Researcher: How does a nanobody grip a largely helical surface where greasy side chains lie among acidic ones? It has to cover the first kind without leaving the second buried and unpaired. The site is on a VapC family toxin from a Moraxella type II toxin-antitoxin system.

The target sequence is: MKTPILLDSNIIIYTTNPEYGFLFEKLKPYQLSASKVSVIEVLGFHQLEPIDKTEYELFFNEIQLYDIDDKIIQKATEFRQAKKMSLGDAIILATAVIYQLPLMTRNTKDFEWIDDLTIINPFNVQ

The starting nanobody is: QVQLQESGGGLVQPGGSLRLSCAASGSIGSKYYMGWYRQAPGKQREPVAISISEDSADYAEPVKGRFTISRDNAQNKVYLQMNSLKPEDTAVYYCWLRQAGSIPKSWGQGTQVTVSS

The predicted pose of the binder on its target:
Amino acid sequence: MKTPILLDSNIIIYTTNPEYGFLFEKLKPYQLSASKVSVIEVLGFHQLEPIDKTEYELFFNEIQLYDIDDKIIQKATEFRQAKKMSLGDAIILATAVIYQLPLMTRNTKDFEWIDDLTIINPFNVQ
Amino acid sequence: QVQLQESGGGLVQPGGSLRLSCAASGSIGSKYYMGWYRQAPGKQREPVAISISEDSADYAEPVKGRFTISRDNAQNKVYLQMNSLKPEDTAVYYCWLRQAGSIPKSWGQGTQVTVSS
């Protein structure tokens, strides 16, 4: 049984880039999930080529997606009142906290202020 | 495990045609996607075409109207018909396969296509 994990939007972008092939081994142990805000951030990029959009759509069809519902909105609001952070980051953080998910991100410093949150940077050397 | 074998690369003059072939073998599920990426010298690997099903495909803008991807599910093969080739199409072409419900792509070793006078 695989451990659930929440991906930030940049991790999702890296998964389609062949230069980051090592990510597949890092992701393999996990049941992958994302917030629907990542659907907007990834698929809504104005310079996104149609063939890349197709690949991302297939990826999103294969993972668990969390809605931005009222409890997520309330928690994200609290986080933005507590610390300067982008709307997207606040929603992703709220999702990780509400559903008690480890968060995979390259930018650990933006999220490490939260107690009891497991943060995984797949770019760290071990 | 899935293994991929490309063939059909080579040297061709501008305006010419080539047909690439990729055969998949091993533990292949009932639903999977196949496609092609290419990598020119000094550049990052870029997508060329994706076969979503036998009836559905998508293409990168530089190759639209010139390249056609097709697929034979009975033999687990994908083809790339490349017409009206340009020097800019010179690259190593990589076949890939991704199984539904799986994130990692399987990659072939690549086949060289050179478009030159």

Modeller: All structures and shifts in binding here are computed, not measured. Numbering runs sequentially along each chain, not by an antibody scheme. At the start, the binder's CDR2 meets target I51 and T54, its CDR3 reaches target F24, L32, E55, F59 and E62, and its framework covers target P18.

Researcher: What comes of Q99N with P104F, both in CDR3?

Modeller: Predicted binding is improved, and this variant becomes the incumbent, the design that further changes build on. Proline touches only target F24, whereas phenylalanine spreads over T15, L23, F24 and L27. Binder R98 also gains a salt bridge to target E62. Neither residue at 99 makes a lasting contact, so the longer reach at 104 is the likelier cause, though it is not isolated.

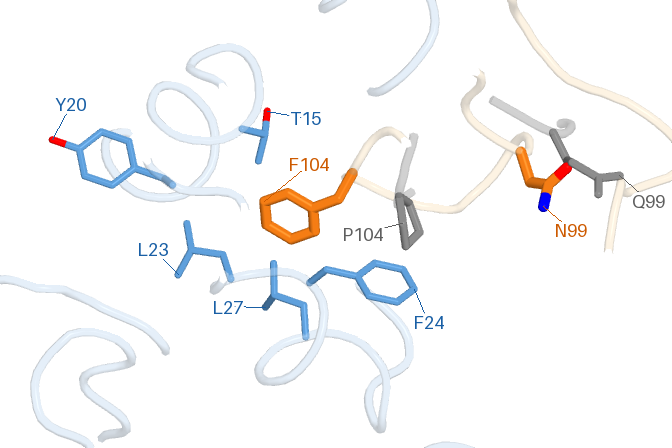
P104F and Q99N near target T15, Y20, L23, F24 and L27, with old side chains gray, new ones orange and target residues blue. Each close-up shows one of several predicted models, with close polar atoms joined by dashes; the discussion ignores those that don't recur across predictions.

Researcher: And R98K with I103T, in the same loop?

Modeller: Predicted binding is essentially unchanged, so the incumbent stays. Lysine loses arginine's salt bridge to target E62, and threonine keeps target L32 and F59 but gives up T15 and L27. A hydrogen bond from binder Y37 to target E55 may compensate.

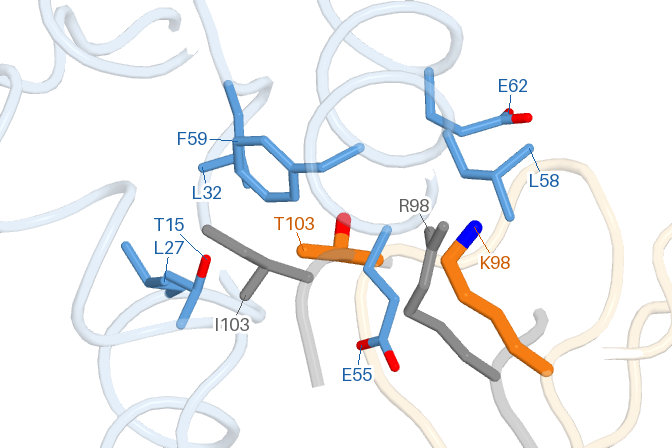
I103T and R98K beside target T15, L27, L32, E55, L58, F59 and E62.

Researcher: What about I50E and D58G in CDR2?

Modeller: The modelled interface deteriorates sharply, and both are dropped. In the incumbent, I50 rests against target I51 and D58 hydrogen-bonds to target T54. The variant cannot be placed reliably, so its contacts are unknown. A charge against a hydrophobic side chain is plausibly costly, but glycine also removes a hydrogen-bonding group.

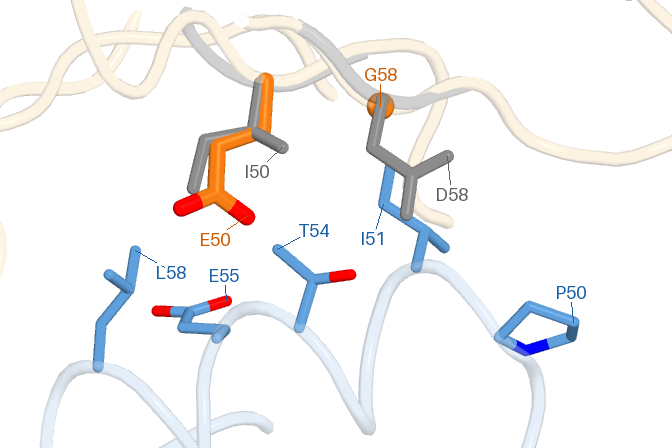
I50E and D58G laid onto the earlier design's pose, with target P50, I51, T54, E55 and L58.

Researcher: How does Y33F in CDR1 fare with I52Y in CDR2?

Modeller: Predicted binding stays level, and neither is kept. Binder 33 loses target L58 and its hydrogen bond to E62, while binder 52 leaves target T54 and L58. The nanobody shifts, and its Y37 finds a hydrogen bond to target D52, so the rearrangement may offset the losses.

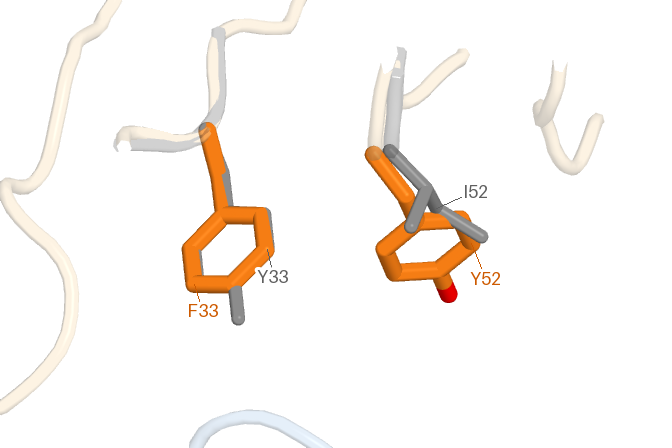
Y33F and I52Y, with the old binder laid onto the new pose and no target residue near enough to draw.

Researcher: Back in CDR3, what do G101M and S102G do?

Modeller: They leave predicted binding about where it is, and the incumbent stands. The backbone hydrogen bond from binder G101 to target E62 disappears, methionine finds no steady partner, and 102 stays peripheral. New hydrogen bonds from framework R45 to target T16 may make up the difference.

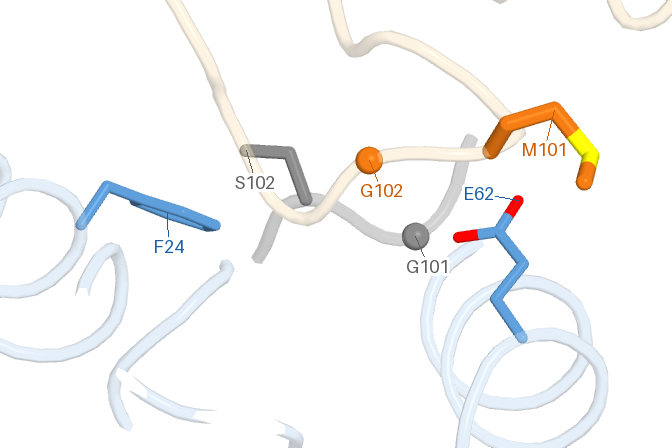
G101M and S102G with target F24 and E62.

Researcher: And A100I alone, in that loop?

Modeller: There is no real difference in predicted binding, so alanine stays. Both side chains only graze target E62, which suggests the added bulk has little to cover.

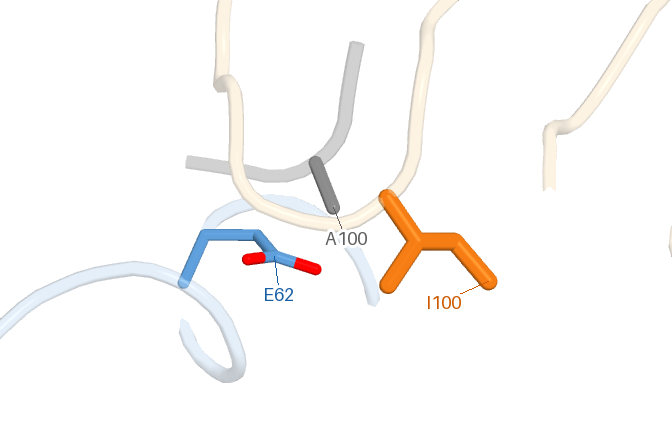
A100I beside target E62.

Researcher: What about a charge there, A100E?

Modeller: Again predicted binding is unchanged, and the variant is set aside. Glutamate brings a like charge near target E62, but any repulsion seems tolerable, perhaps because water screens it at the rim.

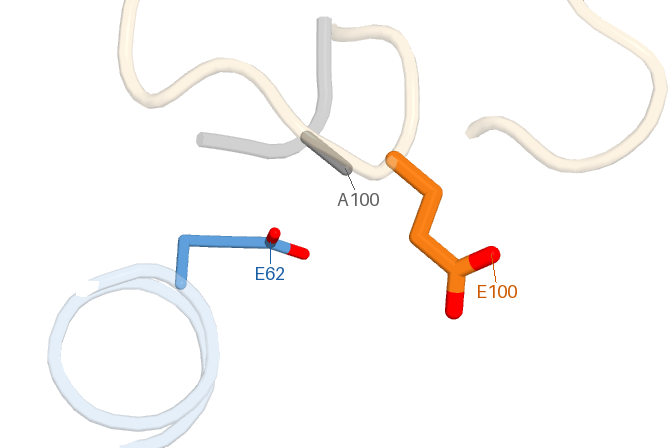
A100E beside target E62.

Researcher: What happens with D58E in CDR2 and K105N in CDR3?

Modeller: Predicted binding is greatly reduced, and the incumbent holds. Binder D58 hydrogen-bonds to target T54 and binder K105 pairs with target E55, but the variant has no dependable placement to compare. Asparagine cannot form that salt bridge, and glutamate may be too long for the hydrogen bond. Either could be responsible.

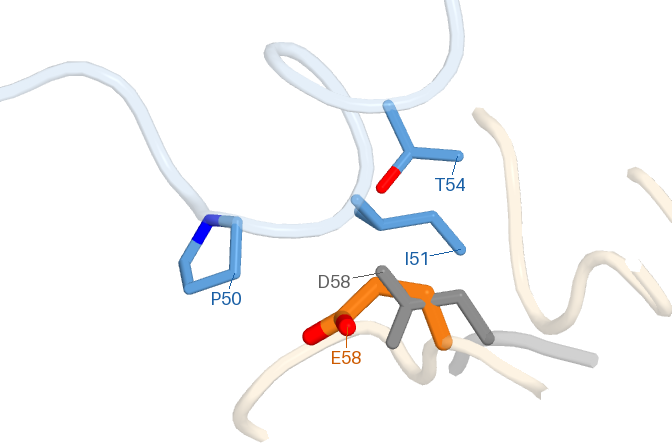
D58E with target P50, I51 and T54.

Researcher: And D58T with A100V?

Modeller: The modelled interface improves greatly, making this the incumbent. Threonine keeps the hydrogen bond to target T54 and also nestles against P50 and I51. Valine, like alanine, hardly reaches target E62, which points to 58 without proving it. A small neutral hydroxyl side chain probably suits this partly nonpolar patch better than a carboxylate, which is costly to strip of water.

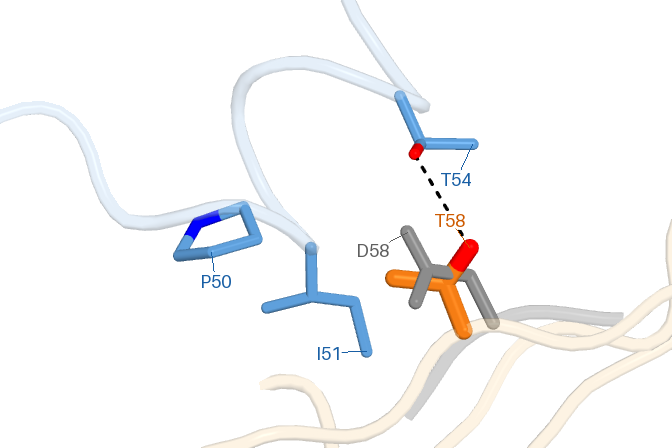
D58T with target P50, I51 and T54.

Researcher: What does Y59K do, next door in CDR2?

Modeller: Predicted binding holds steady, and tyrosine is retained. Either residue merely brushes target I51, so little appears to depend on this side chain.

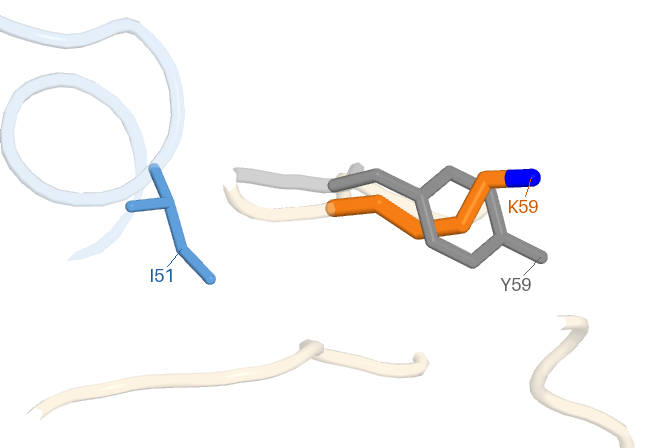
Y59K near target I51.

Researcher: How about T58S with S102K?

Modeller: The pair is neutral for predicted binding and is not adopted. Serine keeps the hydrogen bond and contact with target T54 but loses P50 and I51, while binder 102 still only skims target E62. That suggests being small, uncharged and able to hydrogen-bond matters more at 58 than threonine's methyl group does.

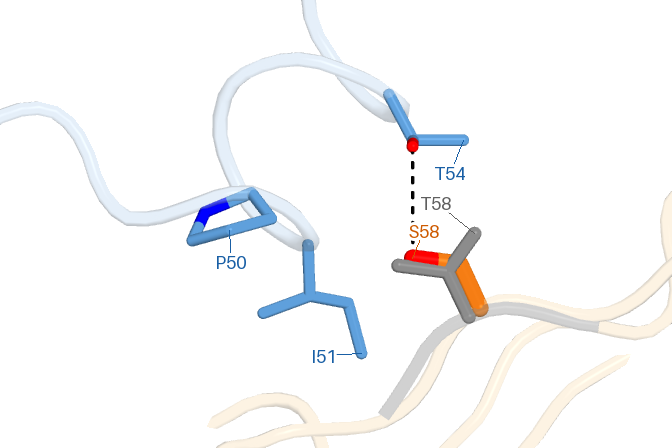
T58S with target P50, I51 and T54.

Researcher: What follows from V100Y and F104E?

Modeller: Predicted binding is about the same, leaving the incumbent in place. Binder F104 by now lies against target F24 and K28, and glutamate keeps only F24. Tyrosine at 100 remains at the fringe of target E62. Apparently 104 can do without a ring, perhaps because glutamate's methylene groups supply some packing.

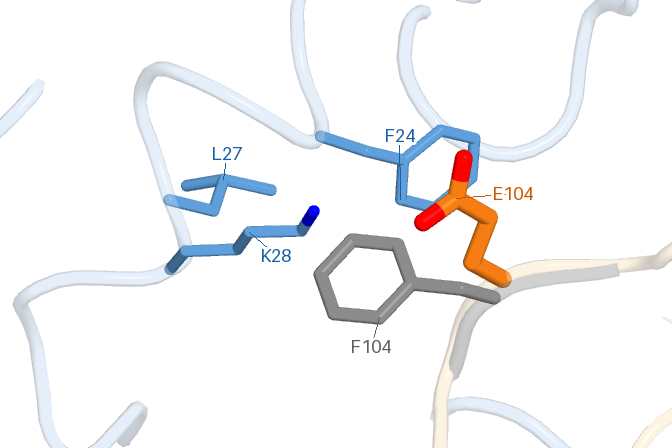
F104E with target F24, L27 and K28.

Researcher: And V100F with G101N?

Modeller: Predicted binding is reduced, so neither carries forward. Binder 100 stays marginal, but 101 loses its backbone hydrogen bond to target E62, and binder I103 loses contact with that glutamate too. Glycine may allow a favorable loop shape. However, G101M loses the same bond at no evident cost when paired with S102G, so any need for glycine depends on context.

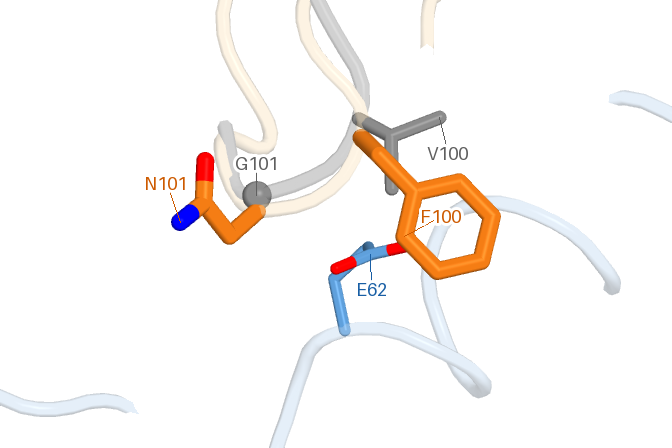
G101N and V100F near target E62.

Researcher: What is the result of R98I with F104H?

Modeller: Little moves in predicted binding, and the incumbent remains. Arginine lies along target L58 and hydrogen-bonds to its backbone, whereas isoleucine makes no lasting contact. Histidine holds target F24 but not K28. The contacts do not explain why these losses cost so little.

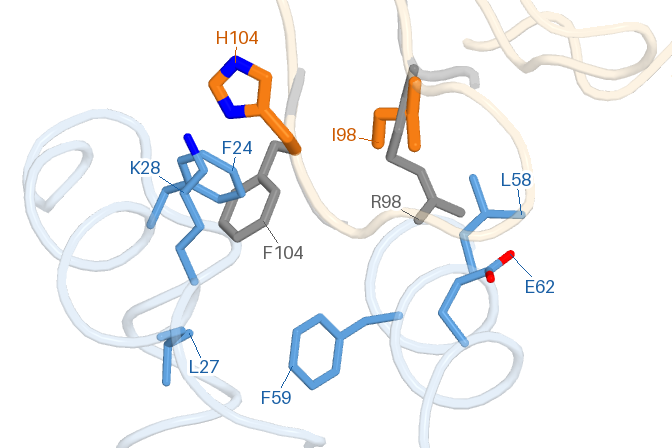
F104H and R98I with target F24, L27, K28, L58, F59 and E62.

Researcher: And F104Y by itself?

Modeller: The modelled interface improves, and this variant takes over as incumbent. Tyrosine meets target F24 and K28 just as phenylalanine does, while binder I103 loses target L32. The gain belongs to this one change, but the contacts do not account for it. A hydroxyl might suit a partly exposed spot beside a lysine, though no new hydrogen bond appears.

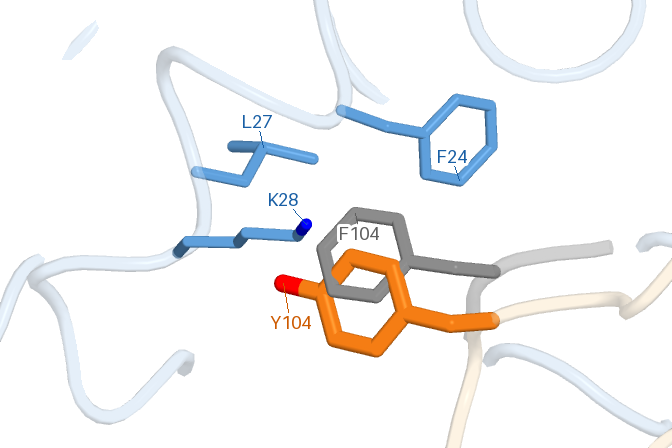
F104Y with target F24, L27 and K28.

Researcher: What about Y59L with R98K?

Modeller: Predicted binding is effectively unchanged, and neither is taken up. Leucine, like tyrosine, scarcely meets target I51. Lysine stays against target L58 but lacks arginine's hydrogen bond to that backbone and its salt bridge to target E62. A new bond from the backbone of binder S102 to E62 may compensate.

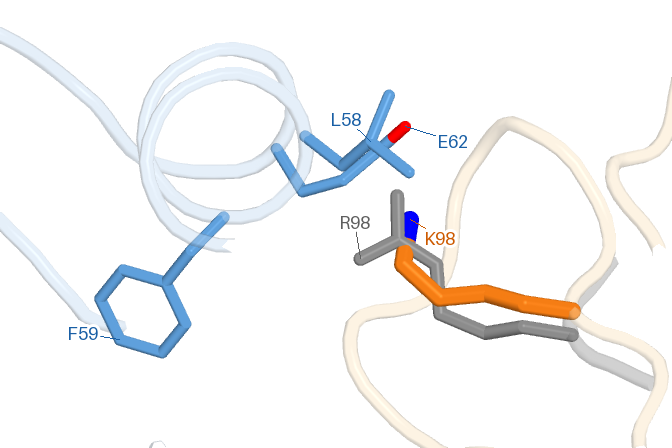
R98K with target L58, F59 and E62.

Researcher: How does I50L in CDR2 fare?

Modeller: Predicted binding falls steeply, so isoleucine stays. It fits against target I51, T54 and E55, whereas leucine keeps only I51 and T54. The framework contacts also rearrange: despite some new packing, binder Y37 and Q44 lose their hydrogen bonds to target E55 and E19, respectively. Since the two side chains are isomers, branching shape probably governs how this face seats.

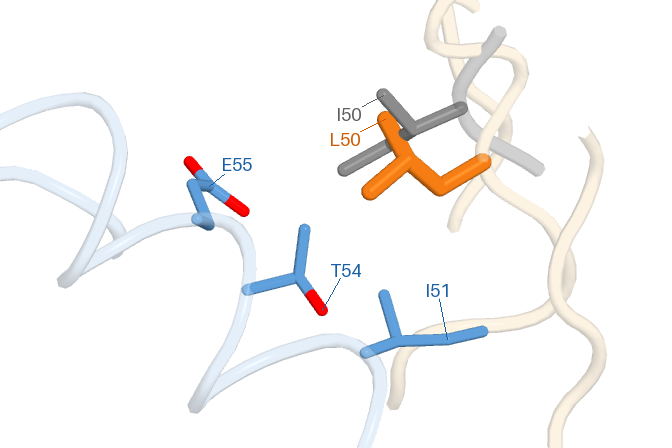
I50L with target I51, T54 and E55.

Researcher: Which design comes out best overall?

Modeller: The one carrying D58T, Q99N, A100V and P104Y, the last reached through phenylalanine. Its predicted binding is greatly improved over the start, and its interface is modelled with confidence.

Its sequence is: QVQLQESGGGLVQPGGSLRLSCAASGSIGSKYYMGWYRQAPGKQREPVAISISEDSATYAEPVKGRFTISRDNAQNKVYLQMNSLKPEDTAVYYCWLRNVGSIYKSWGQGTQVTVSS

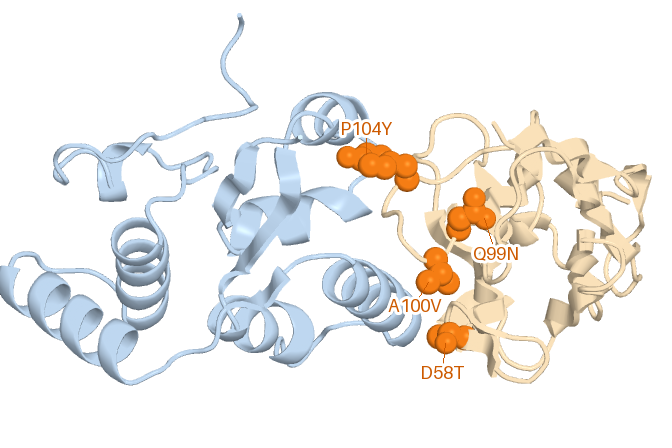
The whole final complex, with the target pale blue, the binder pale orange and side chains that differ from the start as orange spheres.

Researcher: So what does this target want from a binder?

Modeller: The predictions favor a close CDR2 fit around target I51 and T54, with isoleucine at binder 50 and a small hydroxyl side chain, threonine or serine, at 58. At binder 104 they favor a side chain reaching over target F24, with tyrosine best of those tried, although phenylalanine, histidine and glutamate are tolerated. Binder I103 adds packing on target F24 and F59.

The favored design also gives the target's acids partners: binder Y37 and K105 for E55, Q44 for E19, and R98 and the G101 backbone for E62. Of these, R98 appears replaceable, while Y37 and Q44 are never varied. Binder 59, 100 and 102 seem permissive.

The clearest thing to avoid is leucine at 50. The predictions also disfavor I50E with D58G, D58E with K105N and, less severely, V100F with G101N, though the blame within each pair is unresolved.